Side-chain preferences of an antibody Fv modelled against a HypC-family chaperone

The target was an archaeal hydrogenase formation chaperone of the HypC/HybG/HupF family. Its site comprised a patch of β-strands and their adjoining loops.

Target sequence: MCLAIPGKIIEIKGSTAVIDYGFEKREANASLIDDLKVGDFVIVNAGFVMDKVPEEQALKSLEAWKNAGKNG

Starting antibody Fv: VH: QVQLVQSGAEVKKPGASVKVSCKGSGYLSDEDFIHWVRQAPGQRLEWIGEILLINGVAKYNQKFKGRVTLTVDISASTAYMELSSLRSEDTAVYYCARLPIGYLNAGKPPIWGQGTLVTVSS VL: DVVMTQSPLSLPVTPGEPASISCRSSQSLYSEYFGNSLNWYLQKPGQSPQLLIYGGSNRASGVPDRFSGSGSGTDFTLKISRVEAEDVGVYYCMQDLYLPFTFGQGTKVEIK

Backbone model:
Amino acid sequence: MCLAIPGKIIEIKGSTAVIDYGFEKREANASLIDDLKVGDFVIVNAGFVMDKVPEEQALKSLEAWKNAGKNG
Amino acid sequence: QVQLVQSGAEVKKPGASVKVSCKGSGYLSDEDFIHWVRQAPGQRLEWIGEILLINGVAKYNQKFKGRVTLTVDISASTAYMELSSLRSEDTAVYYCARLPIGYLNAGKPPIWGQGTLVTVSS
Amino acid sequence: DVVMTQSPLSLPVTPGEPASISCRSSQSLYSEYFGNSLNWYLQKPGQSPQLLIYGGSNRASGVPDRFSGSGSGTDFTLKISRVEAEDVGVYYCMQDLYLPFTFGQGTKVEIK
């Protein structure tokens, strides 16, 4: 596997996004991608939003993460 | 103590380009944005764009997209704004500023350059 | 773009008296995580802008307590409880929530 954990953008201020992972919220620099919106699912690396992820794919990745943690 | 020192006044003809420099003295963090703002005579302040110092990624006010280019030379601690295809309406004082992103560093004083007058006349 | 509208645009005052400046935004500047993304600047004659108030109501470092900000969402007010001669200049509200960042028209405060 694997994929970095996707998170949901819940707020944007200027070039900063707040990413909700369910278990925590983190700020990330949003300057690399021009058309980010609240509600987008994204991958963050090194404090930067790197890419958008389609909602279906993001939800599947989050389920896979939750299940991997449970199966340990 | 950080200060932003801008290049001197410029007089240009319509159609020309101007490049304004903004040099940070001391400890300008590479994690900061440098913002550019202008003020035409008797007019409100107008945000031009921002550039992230660490990687040189810029975002622009759409009004200026295609005519403005922001760049940075990290080794010289200097940001640049170049505005092309100048018109008389571009006559203004141009400021650079370090504005903290307002959520993490809200309350830190911004640092503004002294301003650079660019005059466009035929 | 978020339109910022100030009132009044010109404000002659007598020293020692209060002054009040209104700023309205075309979109709410409130968010749960960031609060109100509304700033007040003073530009004194011949100077660069200086920050007075951030987040709608927080005084910046070194700003006298005669300056106060209030309001939320789309309606904000800057008050000067007792105007001094050094307070002359143009006051701007500025939003830093949506790109492009935008400023109000300015309110020129002067001694009458």

The strands contributed E11, I12, K13, T16, V18, E27, N29 and F48, and the loops G14, S15 and A30 to D34. Target residues appear without a prefix, whereas H: and L: mark the binder's heavy and light chains, each numbered sequentially. All structures and effects on binding were computed by a predictive model, not measured in the laboratory. Each trial was built on and compared with the reference, the best design up to that point.

1. H:L104I + L:Y33N + L:L97S altered a leucine against E27, a tyrosine spanning E11, V18 and E27, and a leucine beside K13 and G14. In the prediction, this mutant looked like a large step backward. It could not be placed reliably on the target, so no contacts were available to explain the loss.

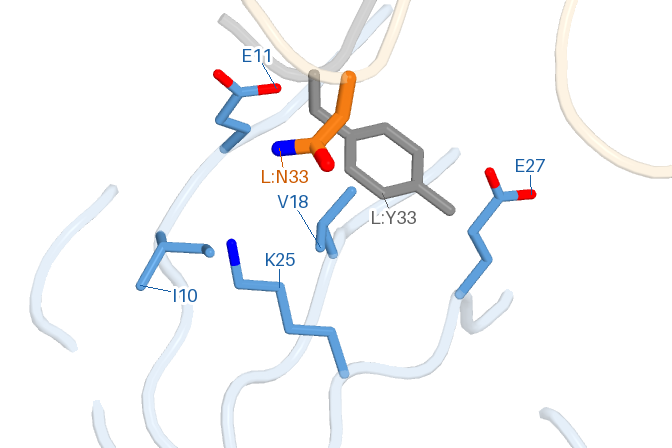
L:Y33N near E11, V18 and E27, with the old side chain gray, the new one orange and target residues blue. These views use one predicted model apiece and draw its polar contacts as dashes; the description keeps to bonds found in a majority of the models.

2. H:E50V + L:Y33L + L:F101Y replaced the glutamate hydrogen-bonded to S15, the tyrosine over V18 and E27, and the phenylalanine against G14. Predicted binding trailed far behind that of the reference. The position of the Fv was uncertain; removing hydrogen-bonding groups may have contributed, but no mutation could be singled out.

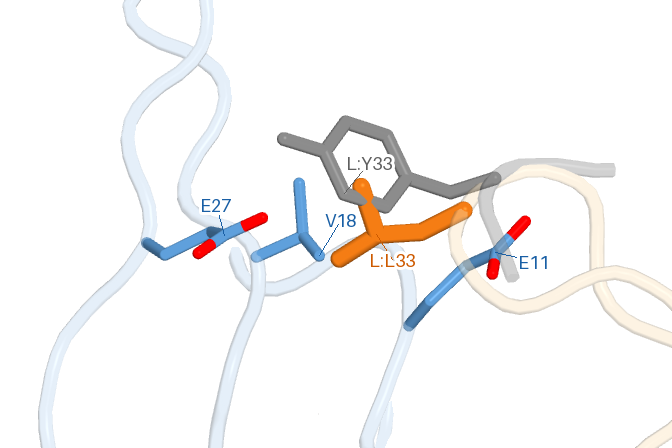
L:Y33L beside E11, V18 and E27, with the variant superimposed on the earlier design's pose.

3. H:N55F + L:L99F changed an asparagine that only grazed L32 and F48 and a leucine resting on G14. With both applied, modelled binding was enhanced, and the variant became the reference. H:F55 lay against L32 and F48, while L:F99 covered S15 as well as G14. Elsewhere, L:F34 reached T16 and H:V57 left S31. An aromatic ring plausibly suited the hydrophobic L32/F48 patch better than an amide, although either mutation could have supplied the gain.

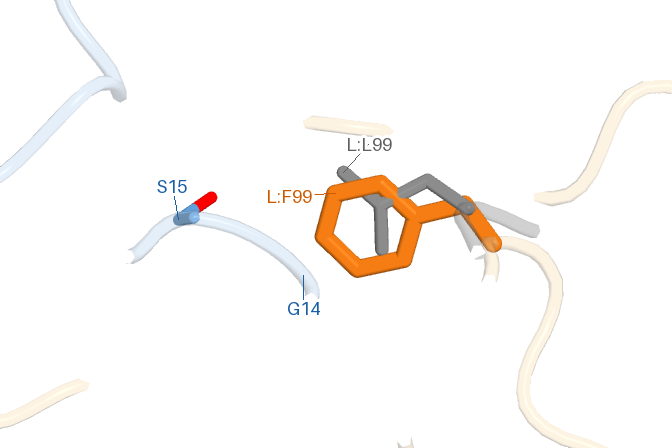
L:L99F beside G14 and S15.

4. L:S31T modified a serine hydrogen-bonded to E11. The mutant emerged as a predicted improvement and was carried forward. Threonine kept the bond and also packed against E11, probably through its added methyl group. A close approach between the like charges of L:E32 and E11 disappeared, which may also have helped. Farther away, H:Y103 met N29 and H:L52 drew back from F48.

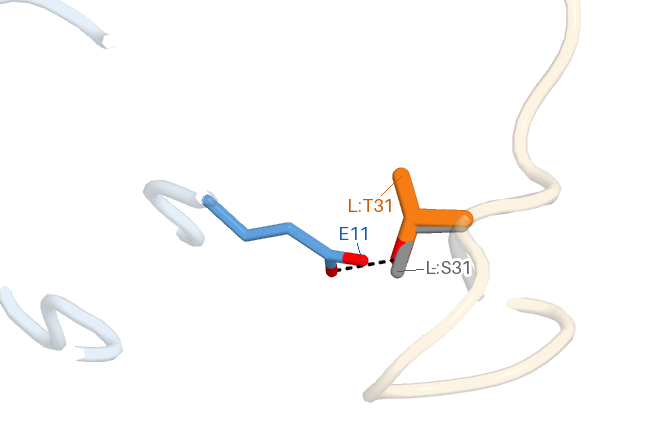
L:S31T next to E11.

5. L:L97Y replaced a leucine that lay against K13 and shared a backbone hydrogen bond with G14. Computed binding resembled that of the reference, which was retained. Tyrosine preserved those contacts, reached I12 and hydrogen-bonded to E11. However, E11 lost its backbone hydrogen bond with L:E32 and its packing against L:Y33, so gains and losses may have cancelled.

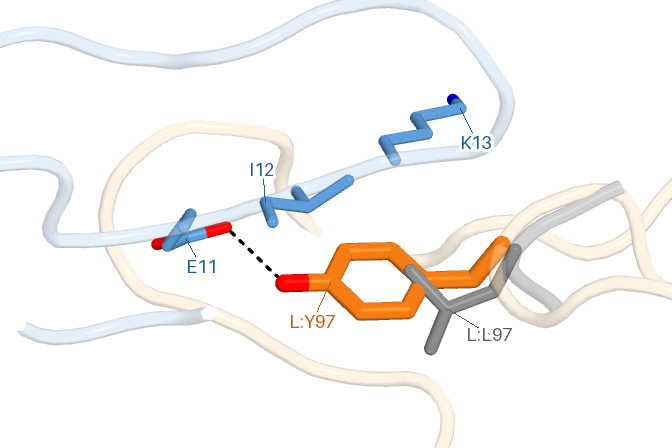
L:L97Y with E11, I12 and K13.

6. H:Y103S + L:T31Y changed a tyrosine that lay along E27, A28 and N29, with a backbone hydrogen bond to T16, and the threonine bonded to E11. With these applied, predicted binding was reduced. H:S103 offered only a hydrogen bond to E27, and L:Y31 touched E11 without bonding to it. Either change might explain the decline, which new L:F34 contacts with E11 and I12 did not prevent.

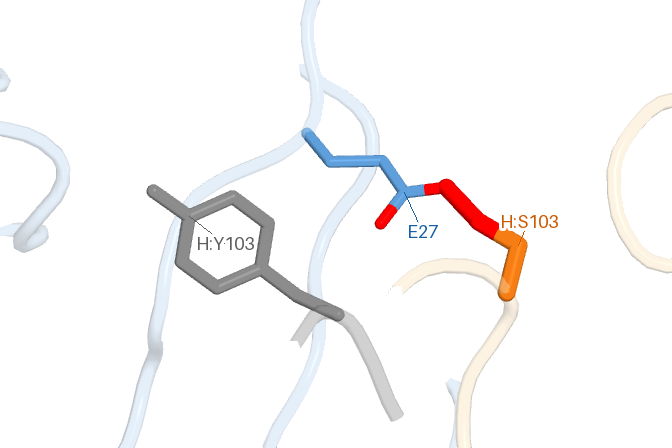
H:Y103S near E27, with the old binder superimposed on the new pose.

7. H:L52K + H:F55W + L:S37R altered a leucine at the fringe of N29, S31 and F48, the phenylalanine on L32 and F48, and a serine hydrogen-bonded to K13. The mutant appeared to be a severe setback in the model and had no dependable placement. Charge repulsion from K13, or crowding and added charge near F48, were possible but untested causes.

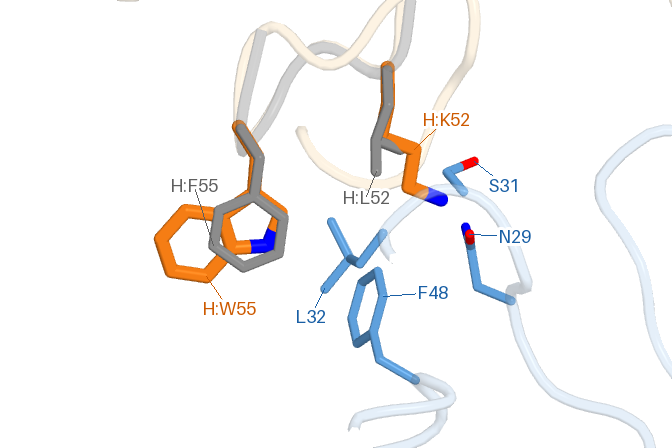
H:L52K + H:F55W near N29, S31, L32 and F48, with the variant overlaid on the earlier design's pose.

8. H:F33H + L:F34Q exchanged one phenylalanine against S15 and another across E11, K13, T16 and V18. Modelled binding fell far short of that of the reference. H:H33 hydrogen-bonded to S31, while L:Q34 made a backbone hydrogen bond to E11 but packed only against K13. The bonds from H:Y103 to T16 and L:Y33 to E27 also vanished. The new polar contacts apparently compensated poorly for the lost aromatic packing.

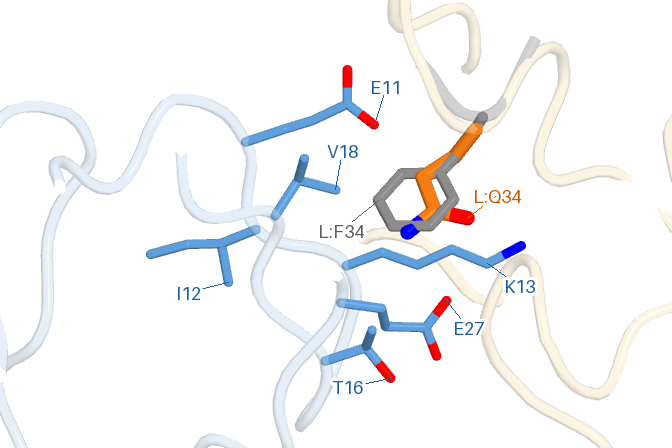
L:F34Q among E11, K13, T16 and V18.

9. H:Y103H + L:F99S replaced the tyrosine along E27 to N29 and the phenylalanine over G14 and S15. With this pair, binding was expected to weaken. H:H103 engaged E27 alone, through packing and a backbone hydrogen bond, and L:S99 made no lasting contact. Serine was probably too small to cover the G14/S15 loop, although its share of the loss was not isolated.

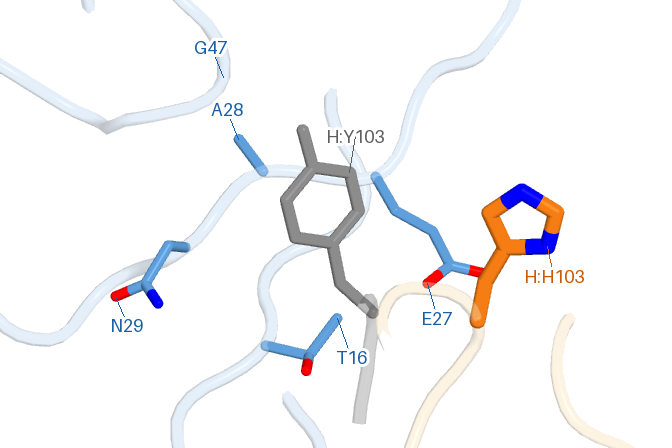
H:Y103H with T16, E27, A28 and N29.

10. H:I101Q + H:Y103K + L:L97Y changed an isoleucine without persistent target contact, the tyrosine at T16 and E27 to N29, and the leucine at K13 and G14. The mutant looked like an improvement in the prediction and became the reference. H:Q101 hydrogen-bonded to T16 and the S15 backbone, H:K103 made a backbone hydrogen bond to E27, and L:Y97 repeated its contacts from trial 5. Since L:L97Y alone had been neutral, the gain presumably involved the heavy-chain mutations, perhaps through the new bonds, but their contributions could not be separated.

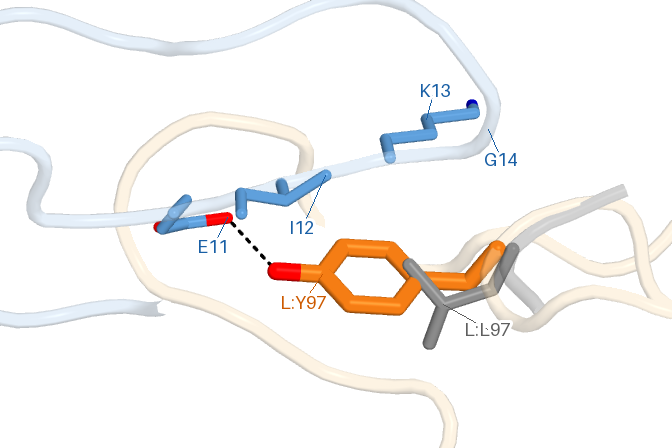
L:L97Y alongside E11, I12, K13 and G14.

11. H:Q101G + L:T31S + L:Y97L replaced the glutamine bonded to S15 and T16, the threonine on E11, and the tyrosine along E11 to G14. Predicted binding trailed that of the reference. H:G101 merely brushed K13, L:S31 kept its bond but not its packing, and L:L97 reached neither E11 nor I12. Reversing the favourable mutation of trial 4 probably contributed, as may the loss of the glutamine's bonds.

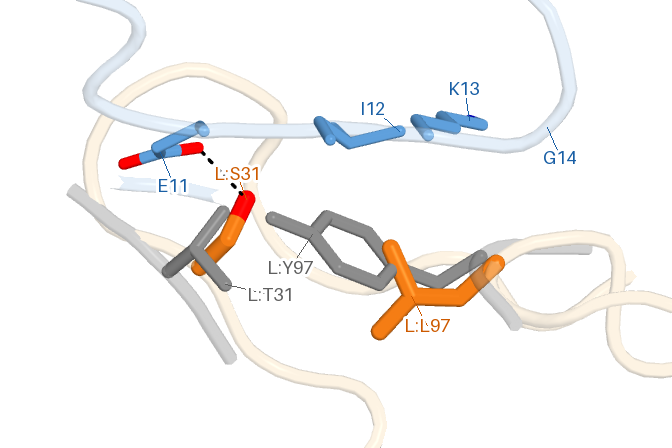
L:Y97L + L:T31S beside E11, I12, K13 and G14.

12. L:T31S + L:Y33L altered the threonine on E11 and the tyrosine that covered V18 and hydrogen-bonded to E11 and E27. With both applied, computed binding was reduced. L:S31 again kept only its hydrogen bond, while L:L33 rested on E11 and V18 without engaging E27. Leucine's shorter reach and lack of a hydroxyl may have mattered, although L:T31S alone might account for the result.

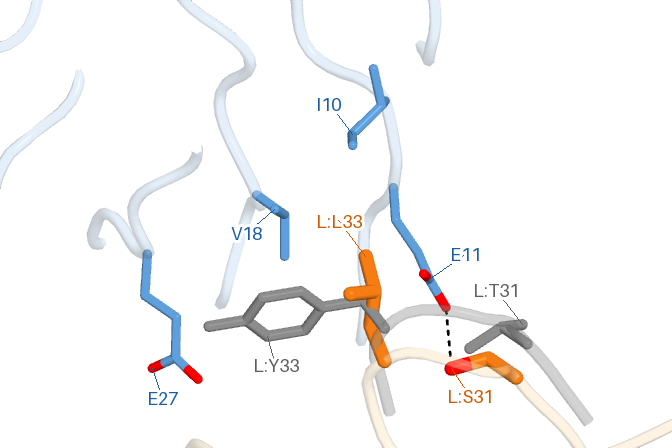
L:Y33L + L:T31S near E11, V18 and E27.

13. H:F55M + H:G102A + L:Y33T changed the phenylalanine on L32 and F48, a glycine skirting T16 and E27, and the tyrosine bridging E11, V18 and E27. The mutant represented a predicted step backward. H:M55 retained L32 but not F48, H:A102 met T16, and L:T33 only hydrogen-bonded to E11. H:K103 also lost its bond to E27. The alanine's small added contact seemingly could not offset the removal of the rings.

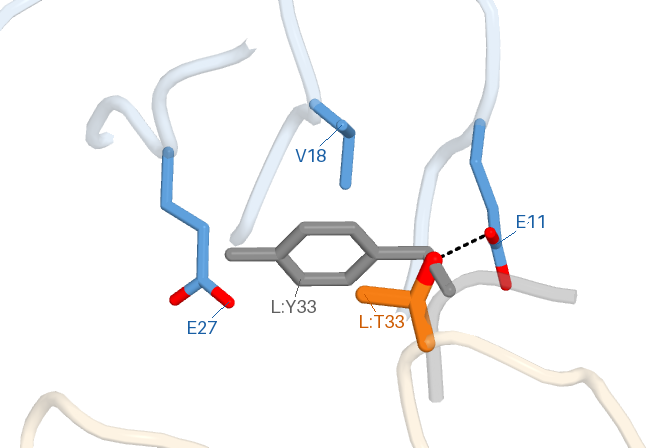
L:Y33T with E11, V18 and E27.

14. H:E50S shortened the side chain that hydrogen-bonded to S15. Modelled binding fell below that of the reference. Serine made no sustained contact, and the rest of the interface was unchanged. This isolated mutation suggested that glutamate's length and hydrogen-bond-accepting carboxylate were needed to engage S15.

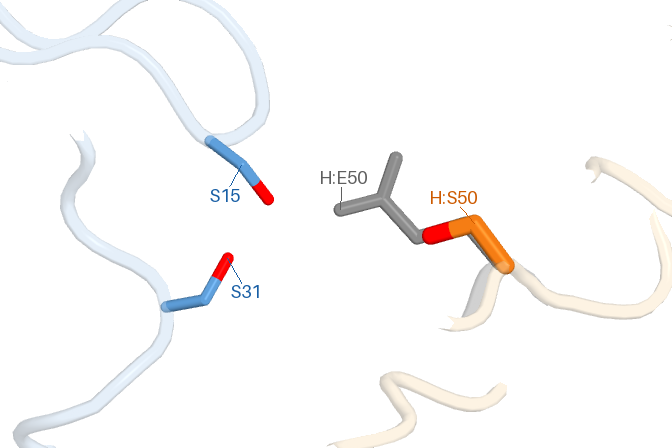
H:E50S near S15 and S31.

15. H:E50D + H:Q101H + L:D96M replaced the glutamate bonded to S15, the glutamine bonded to S15 and T16, and the aspartate salt-bridged to K13. With these applied, predicted binding was greatly reduced. H:D50 disengaged, while H:H101 and L:M96 scarcely met T16 and K13, respectively. Aspartate kept the charge at H:50 but was apparently too short, and methionine could not pair with lysine's charge. The combined polar losses probably explained the size of the drop.

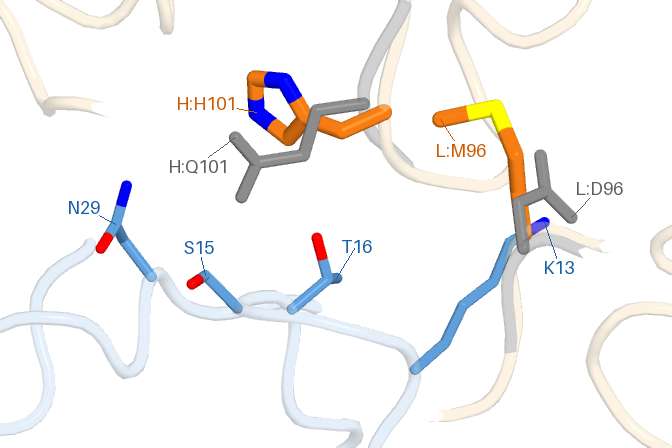
H:Q101H + L:D96M among K13, S15, T16 and N29.

16. L:T31S + L:Y33N + L:F99L altered the threonine on E11, the tyrosine reaching V18 and E27, and the phenylalanine over G14 and S15. In the model, the mutant looked like a setback. L:S31 and L:N33 hydrogen-bonded to E11, but the asparagine touched V18 without reaching E27, and L:L99 covered only G14. H:K59 traded its salt bridge with D34 for a bond to the A30 backbone. Smaller side chains plausibly left the site less well covered.

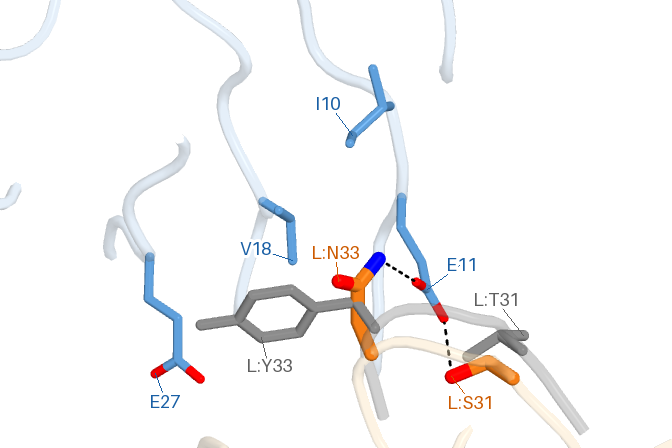
L:Y33N + L:T31S beside E11, V18 and E27.

17. H:E50F + L:F34M exchanged the glutamate bonded to S15 and the phenylalanine on E11, K13 and V18. Computed binding lagged far behind that of the reference. No trustworthy arrangement emerged, so contacts could not explain the result, although it agreed with the earlier losses involving these positions.

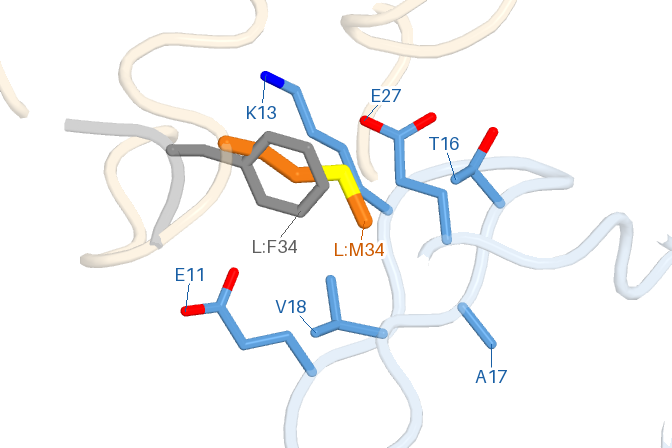
L:F34M near E11, K13, T16 and V18.

The best design overall was that of trial 10, which carried H:N55F + H:I101Q + H:Y103K + L:S31T + L:L97Y + L:L99F. Its predicted binding ranked far above that of the start, and its interface was modelled with confidence.

Final sequence: VH: QVQLVQSGAEVKKPGASVKVSCKGSGYLSDEDFIHWVRQAPGQRLEWIGEILLIFGVAKYNQKFKGRVTLTVDISASTAYMELSSLRSEDTAVYYCARLPQGKLNAGKPPIWGQGTLVTVSS VL: DVVMTQSPLSLPVTPGEPASISCRSSQSLYTEYFGNSLNWYLQKPGQSPQLLIYGGSNRASGVPDRFSGSGSGTDFTLKISRVEAEDVGVYYCMQDYYFPFTFGQGTKVEIK

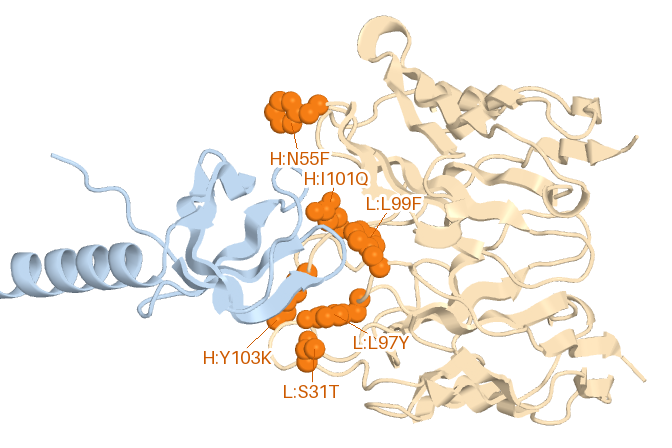
The final complex, with the target pale blue, the binder pale orange and side chains differing from the start as orange spheres.

Taken together, the predictions favoured aromatic cover combined with polar side chains of suitable reach. On the strands, this meant L:Y33 across V18 and E27, L:F34 across E11, K13 and V18, a threonine at L:31 for E11, and acidic L:D96 with small, polar L:S37 beside K13. Around G14 to T16, it meant rings at H:F33, L:F99 and L:F101, with hydrogen bonds from H:E50 and H:Q101. H:F55 covered the hydrophobic L32/F48 patch. There was more latitude at L:97, where leucine and tyrosine ranked alike, and at H:103, where lysine was accommodated.

The predictions disfavoured variants that shortened H:E50, removed the rings at L:33 or L:34, shrank L:F99, or removed the acid or added positive charge near K13. Only the preferences for L:T31 and H:E50 rested on single mutations; the others were inferred from combined changes and modelled contacts.